# Fitting an antibody to a Rickettsia PIN domain

A helix-borne tryptophan, flanked by a glutamate and a valine, offered a broad aromatic surface on the target, a PIN domain protein from Rickettsia. The binder was an antibody Fv, with VH and VL each numbered sequentially along its own chain. All structures and changes in binding described here were computed, and none was measured.

Target sequence: MIGIDTNILVRYLTEDDLVQSVKATELIKKYFGQENSIFINNIVICELVWVLEKGYKYSKEQIIMVLKEIFSTVEFSFENQQILWLSILEYETHKTDFLIF

Starting design: VH: QVKLQQSGAEFVKAGASVKLSCKTSGYTSISPHIHWVKQSPGQGLEWIGEINLDDGETNYNQKFKGKATLTVDKSSSTAYMHLNSLTSEDSAVYYCTSITLNSASWGQGTTVTVSS VL: DIELTQSPLSLPVSLGDQASISCTSSQSLVAPADFIFLHWYLQKPGQSPKLLIYTASDRKSGVPDRFSGSGSGTDFTLKISRVEAADLGIYFCSQILELPYTFGGGTKLEIK

Predicted structure:
């Protein structure tokens, strides 16, 4: 199991440059088919939301879609899966900033 | 790939108004913002403002409030900038652009020439 | 507003020289996850600006590796290891951390 930082996760999700996206994808590819082999901590998730909103100018709906895709990725593991899911649902249903409980 | 096609050069008298257009195509970006930038001889590049193509929300540089008005036609994916009460200081090249943390696409620019 | 100051304003070179361009910000451009909200552009005569470097140091796809960006905080540098004729034009730094976005005054890279 490896932990990934926000920069790697952002490049993987946004494909922001073909060369750098390939490097991020190849790092993650080493763990394809291995359930819960890539650890994403809560700080990384919060930083991801901030960067997508402020840097990439994603709408709230687009950020929610990204978060749900991350949550449903079998290779990813989280600090607390139940708390993360509740946090995503709260973000989706209320006019508040994203916050992990 | 986002492509930005701008309207042609404008030659207008002082006191008149002009409406510039920026048609977007190939838009598959999840960032719907179009920015406008002024390039004056000798003054470099100045950000005018931005408009969200999806909902029409705008943000303006305080310097250009009252001078520039940004609108959008969602059906044609076209952003517009209206410049009013033109003076010789408004003579410049105006760009529309799509800028994010990892990308920037610029239109070819529209030259506005204001005569007295 | 965040002010960007470029140096030098004019940079005459011979082909094959190394070139170095400085950009200084009135406040830090470092954001969470150490993202740096600074871009470098090249504007060739008669053309719109083209993105060369994003986030201070990342080359845009298709940009030659003789271009390199560095710096953090408030002080940034663009280097060209071996200047070619295609590199001539005006270089701008730009910040996208806060509205209004702002640009450096430009550096004209030209032949001696």
């Amino acid at each position: 199991m490896i932990g990934i930082d926000t920069n790697i996760l952002v490049r993987y999700l946004t494909e922001d440059d073909l060369v750098q996206s390939v490097k991020a994808t190849e790092l993650i590819k080493k763990y394809f088919g291995q359930e819960n082999s890539i650890f994403i901590n809560n700080i990384v998730i919060c930083e991801l939301v901030w960067v997508l909103e402020k840097g990439y100018k994603y709408s709230k709906e687009q950020i929610i879609m990204v978060l749900k895709e991350i949550f449903s990725t079998v290779e990813f593991s989280f600090e607390n899966q139940q708390i993360l899911w509740l946090s995503i649902l709260e973000y989706e249903t209320h006019k508040t900033d994203f916050l992990i409980f | 790939q986002v492509k930005l096609q701008q309207s042609g050069a404008e030659f207008v008298k002082a006191g008149a108004s002009v409406k510039l257009s920026c048609k977007t195509s190939g838009y598959t970006s999840i960032s719907p913002h179009i920015h406008w930038v002024k390039q004056s001889p000798g003054q470099g590049l100045e950000w005018i403002g931005e408009i969200n193509l999806d909902d029409g929300e705008t943000n303006y540089n305080q310097k250009f409030k009252g001078k520039a008005t940004l609108t959008v036609d969602k059906s044609s994916s076209t952003a517009y900038m209206h410049l009013n009460s033109l003076t010789s200081e408004d003579s410049a090249v105006y760009y529309c652009t799509s800028i994010t943390l990892n990308s920037a696409s610029w239109g070819q620019g529209t030259t506005v020439t204001v005569s007295s | 507003d965040i002010e960007l100051t470029q140096s030098p304003l004019s940079l005459p070179v011979s082909l094959g020289d190394q070139a170095s361009i400085s950009c200084t910000s009135s406040q830090s451009l470092v954001a969470p996850a150490d993202f740096i909200f600074l871009h470098w552009y090249l504007q060739k005569p008669g053309q719109s600006p083209k993105l060369l470097i994003y986030t201070a140091s990342d080359r845009k796809s298709g940009v030659p590796d003789r271009f390199s960006g560095s710096g953090s905080g408030t002080d940034f540098t663009l280097k060209i290891s071996r200047v070619e004729a295609a590199d001539l034009g005006i270089y701008f730094c730009s910040q996208i951390l806060e509205l209004p976005y702002t640009f450096g005054g430009g550096t004209k890279l030209e032949i001696k």

In the starting model, VL residues 31 to 37 lay against the target's helices around that tryptophan, Trp50, while VL Asp58 formed a salt bridge with target Arg11. VH met the target at Asp16 and along the stretch from Gly55 to Gln62.

## Round 1: VL position 54

The first edit changed VL tyrosine 54 to tryptophan. This framework residue had only grazed target Arg11, Asp16, Asp17 and Gln20.

In predicted binding, the edit left the binder on par with the starting design, and it was not kept. The tryptophan packed on target Asp16, and VH Thr100 reached target Lys57, but a larger ring apparently offered little on this polar patch.

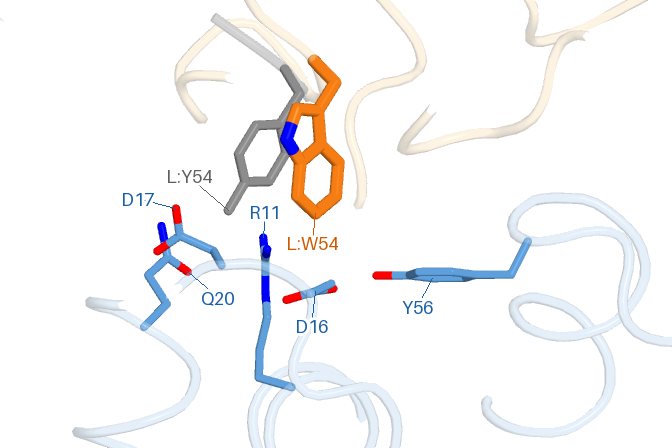
VL tyrosine 54 to tryptophan near target Arg11, Asp16, Asp17 and Gln20, with the old side chain gray, the new one orange and target residues blue. Each close-up shows one of several predicted models, with close polar atoms joined by dashes; the text follows the consensus of the predictions, so the two can differ.

## Round 2: VL position 33

This round changed VL alanine 33 to glycine in CDR-L1, where the alanine had packed on target Thr6 and Glu47.

The mutant looked like an improvement in the prediction and became the best design so far. The glycine backbone hydrogen-bonded to target Glu47, and the VH Ser29 backbone to target Gln62. Losing the methyl group may have let the loop settle against polar partners.

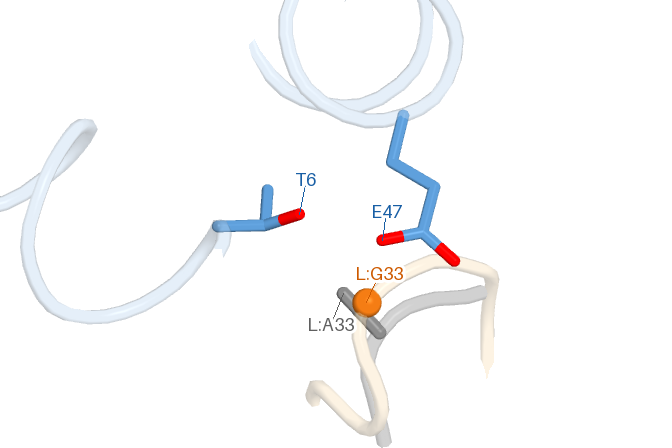
VL alanine 33 to glycine, with target Thr6 and Glu47.

## Round 3: VH positions 30 and 33

CDR-H1 received VH isoleucine 30 to proline and VH histidine 33 to tyrosine. The old residues had packed on target Tyr58 and Lys57, respectively.

Owing to the pair, the modelled complex strengthened, and both edits were carried forward. The proline still packed on Tyr58 and took over the backbone hydrogen bond to target Gln62 from VH Ser29. The tyrosine lay against Lys57, which gained a salt bridge with VH Glu50. A stiffer loop or a better-held lysine could explain the gain, but neither edit was tested alone.

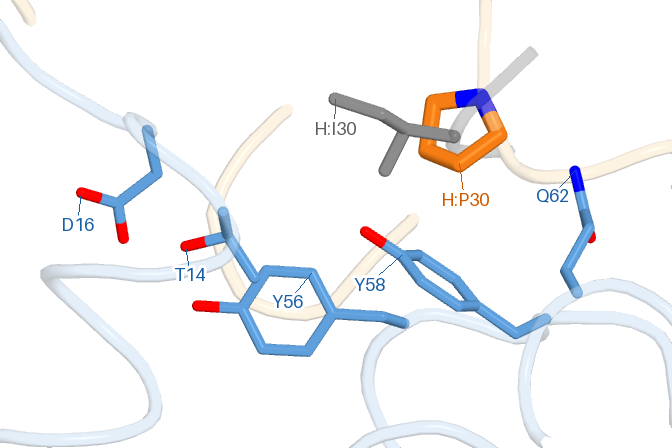
VH isoleucine 30 to proline, with target Tyr56, Tyr58 and Gln62.

## Round 4: VL position 30

Next came VL valine 30 to leucine, at a CDR-L1 position with no stable hold on the target.

The computed result was an improvement, and the leucine stayed. It made no lasting contact either, so the contacts did not explain the gain. An effect on loop shape was one possibility.

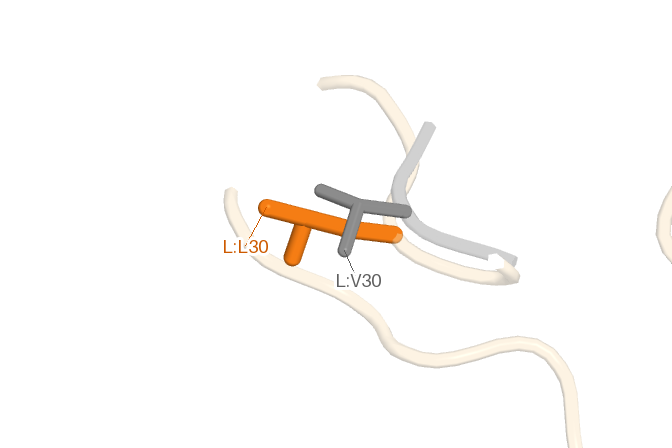
VL valine 30 to leucine, with no target residue near enough to draw.

## Round 5: VH position 102 and VL position 35

This round combined VH asparagine 102 to histidine with VL phenylalanine 35 to histidine. The asparagine had hydrogen-bonded to target Asp16 and packed on it and Tyr56. The phenylalanine had rested on target Asn7, Val10 and Val51.

The predicted binding call was a large loss, and both edits were dropped. The binder shifted on the target: VH His102 hydrogen-bonded to Tyr56, VL His35 lay on Trp50 and Val51, and VH Pro30 left Tyr58 and Gln62 for Asp16. A polar ring may have suited the valines poorly, though the blame could not be divided between the edits.

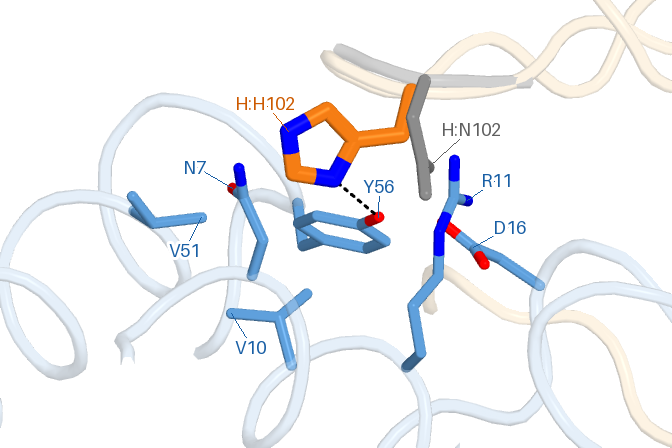
VH asparagine 102 to histidine, with the earlier binder overlaid on the new pose, near target Arg11, Asp16 and Tyr56.

## Round 6: VL position 35

The edit was VL phenylalanine 35 to leucine, replacing the ring that spanned target Asn7, Val10 and Val51.

For modelled binding, it was harmful, so phenylalanine remained. Of those partners, leucine reached only Val51, and VH Asn102 lost its hydrogen bond to target Asp16. Being hydrophobic was apparently not enough without the ring's reach and flat shape.

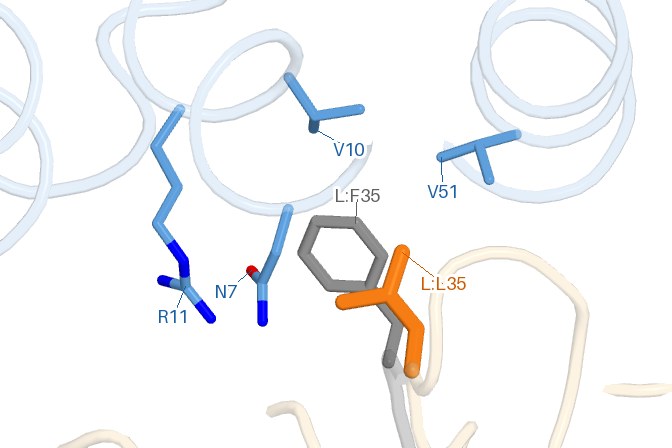
VL phenylalanine 35 to leucine, with target Asn7, Val10, Arg11 and Val51.

## Round 7: VH position 50

In CDR-H2, the edit changed VH glutamate 50 to threonine. The glutamate had formed the salt bridge with target Lys57.

This was predicted to make the binder far inferior to the best design so far, and it was set aside. Short and uncharged, threonine found no stable partner, and the bond from the VH Pro30 backbone to target Gln62 also vanished. The charge pair probably helped anchor this side of the interface.

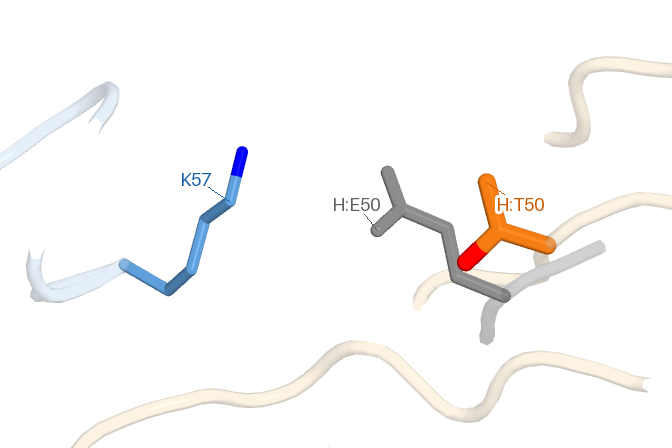
VH glutamate 50 to threonine, with target Lys57.

## Round 8: VH positions 30 and 101

This round paired VH proline 30 to arginine with VH leucine 101 to tyrosine. The proline had held target Tyr58 and Gln62. The leucine had packed on target Gly55 and Tyr56, with a hydrogen bond between its backbone and that of Gly55.

The mutant looked like a big step backward in the prediction and was discarded. It could not be placed reliably on the target, so its contacts were unknown. Either larger side chain might have crowded the interface.

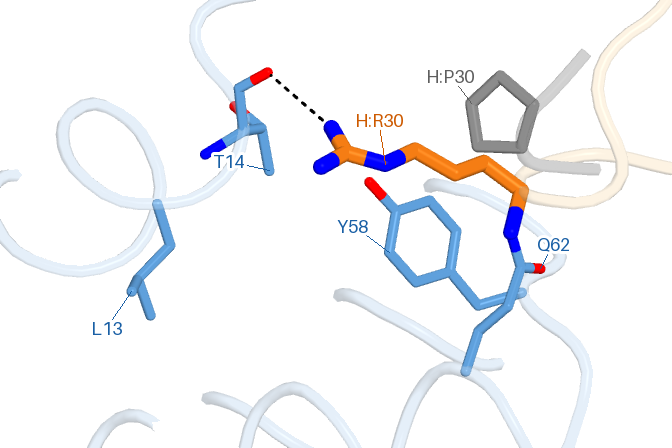
VH proline 30 to arginine, with target Leu13, Thr14, Tyr58 and Gln62.

## Round 9: VH position 100

In CDR-H3, the edit was VH threonine 100 to glycine. The threonine had packed on target Tyr56.

With this edit, the modelled complex weakened sharply, and it was not kept. Glycine merely brushed target Gly55, and VH Asn102 lost its hydrogen bond to target Asp16. Removing the branched side chain probably left a gap beside Tyr56 and loosened the loop.

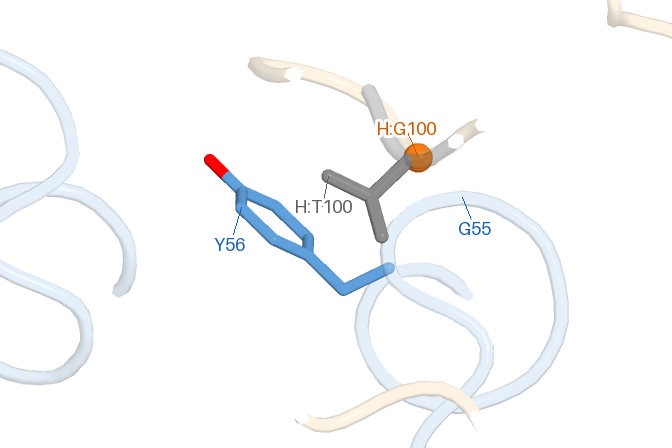
VH threonine 100 to glycine, with target Gly55 and Tyr56.

## Round 10: VL position 101

This round changed VL tyrosine 101 to histidine in CDR-L3, where the tyrosine had lightly touched target Lys57.

The computed result was a setback, so tyrosine stayed. Histidine had no persistent target contact, and the bond between VH Asn102 and target Asp16 was again absent. So light a touch hardly explained the loss; the tyrosine may have supported neighboring loops.

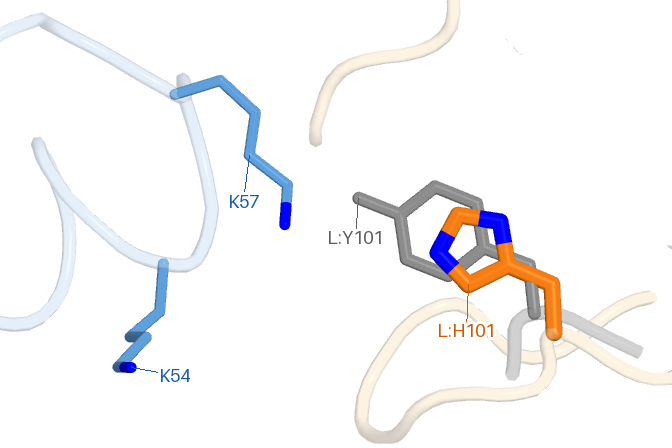
VL tyrosine 101 to histidine, with target Lys54 and Lys57.

## Round 11: VH position 30 and VL position 54

Here VH proline 30 to threonine accompanied VL tyrosine 54 to tryptophan. The proline had engaged target Tyr58 and Gln62, while the tyrosine had grazed target Asp16.

The predicted binding call was essentially no change, and neither edit was adopted. Threonine kept the Tyr58 packing without the Gln62 bond, tryptophan packed on Asp16 and Asp17, and VH Thr100 reached target Lys57. VH Asn102 lost its bond to Asp16 here too, suggesting that this loss alone did not account for earlier setbacks.

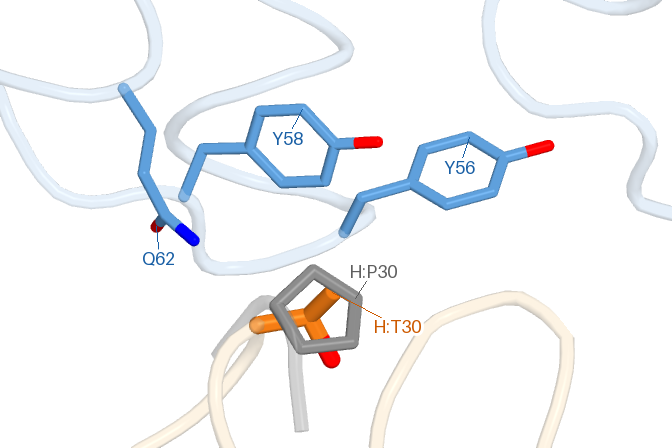
VH proline 30 to threonine, with target Tyr56, Tyr58 and Gln62.

## Round 12: VL position 35

The edit changed VL phenylalanine 35 to tryptophan, against target Asn7, Val10 and Val51.

For modelled binding, it was very harmful, and it was dropped. Tryptophan touched the same residues, but VL Pro32 came away from target Glu47. The bulkier ring may have pushed CDR-L1 out of position.

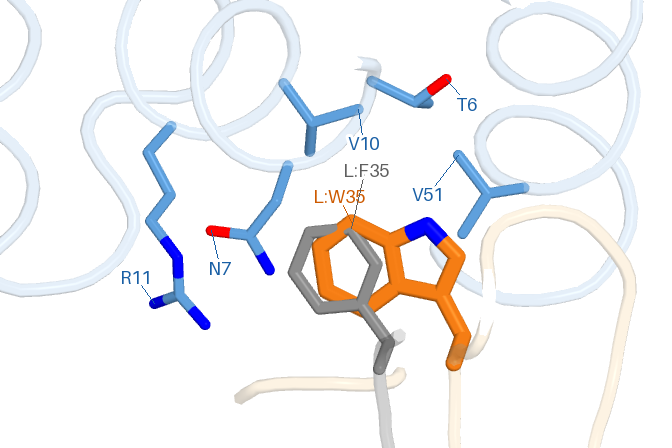
VL phenylalanine 35 to tryptophan, with target Thr6, Asn7, Val10, Arg11 and Val51.

## Round 13: VL position 35

Next came VL phenylalanine 35 to alanine, on the same patch of target Asn7, Val10 and Val51.

The resulting binder was predicted to be far inferior to the best design so far and was not retained. Alanine made no steady contact, and VL Pro32 again lost target Glu47. With both smaller and larger replacements faring worse, the site seemed to need a close fit to phenylalanine.

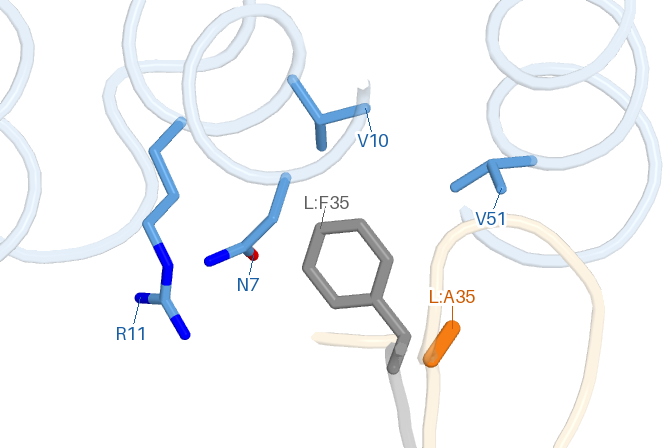
VL phenylalanine 35 to alanine, with target Asn7, Val10, Arg11 and Val51.

## Round 14: VH position 100

This round changed VH threonine 100 to valine, at the position packing on target Tyr56.

The mutant looked like an improvement in the prediction and was carried forward. Valine packed on the same tyrosine, keeping threonine's branched shape with a methyl in place of the hydroxyl. Together with the glycine result, this suggested that the ring favored a compact, nonpolar neighbor.

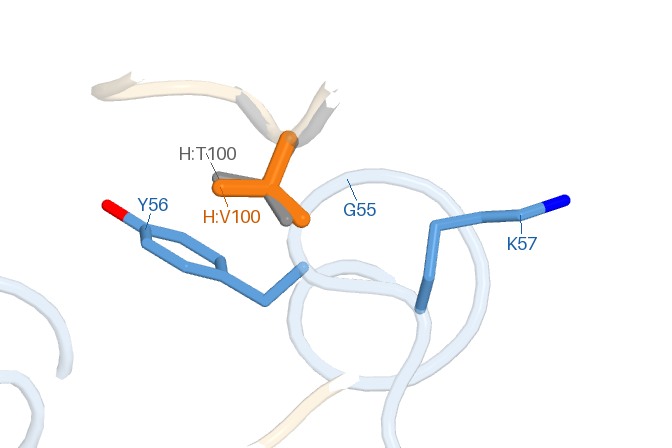
VH threonine 100 to valine, with target Gly55, Tyr56 and Lys57.

## Round 15: VL position 61

In CDR-L2, the edit was VL serine 61 to proline. The serine had just skimmed target Asp17.

The modelled complex held about as well as before, and serine was retained. Proline packed on target Leu18, but this contact, probably at the rim of the site, seemed to add little.

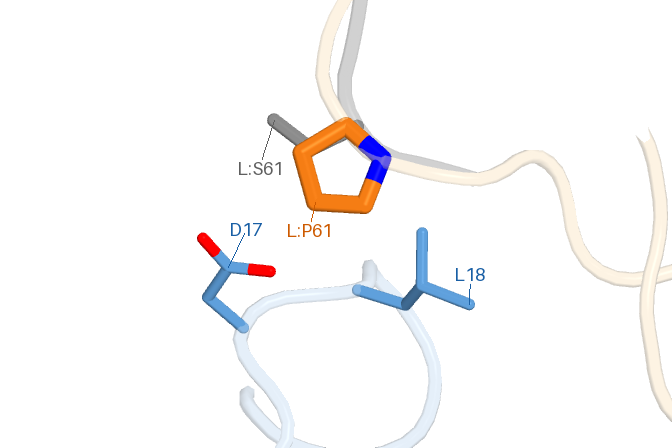
VL serine 61 to proline, with target Asp17 and Leu18.

## What this target wants from a binder

The best design overall came from round 14 and was predicted to bind far better than the start, with a confidently modelled interface. It carried VH Pro30, Tyr33 and Val100, and VL Leu30 and Gly33.

Final design: VH: QVKLQQSGAEFVKAGASVKLSCKTSGYTSPSPYIHWVKQSPGQGLEWIGEINLDDGETNYNQKFKGKATLTVDKSSSTAYMHLNSLTSEDSAVYYCTSIVLNSASWGQGTTVTVSS VL: DIELTQSPLSLPVSLGDQASISCTSSQSLLAPGDFIFLHWYLQKPGQSPKLLIYTASDRKSGVPDRFSGSGSGTDFTLKISRVEAADLGIYFCSQILELPYTFGGGTKLEIK

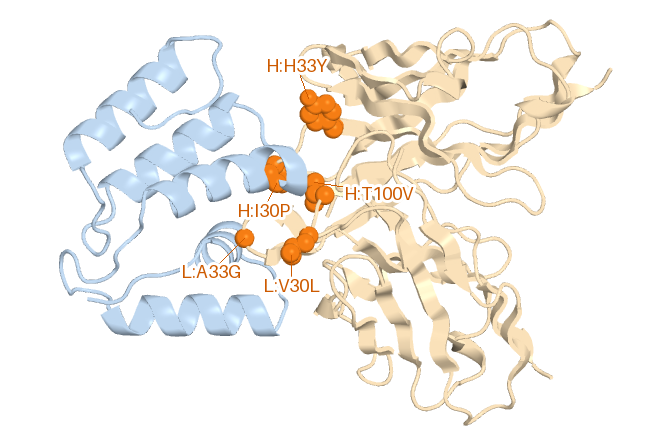
The whole final complex, with the target pale blue, the binder pale orange and side chains that differ from the start as orange spheres.

On the target's helices, the predictions favored phenylalanine at VL 35 against Asn7, Val10 and Val51. They also favored glycine at VL 33, whose backbone bonded to target Asn7 in the final model, and leucine at VL 30, for reasons that remained unclear. VL Ala31, Pro32 and Phe37 covered target Trp50, and VL Asp58 paired with target Arg11, although these positions were never varied.

On the target's loop, the predictions favored an acidic side chain at VH 50 for Lys57 and a nonpolar, branched one at VH 100 for Tyr56. VH Pro30 and Tyr33, favored as a pair, packed on Tyr58 and Lys57, while VH Leu101 bonded to the Gly55 backbone.

The predictions argued against resizing VL Phe35, removing the charge at VH 50, stripping the side chain from VH 100 or putting histidine at VL 101. They also disfavored arginine at VH 30 combined with tyrosine at VH 101, and histidines at both VH 102 and VL 35. Extra packing near target Asp16 to Leu18 brought no clear predicted benefit.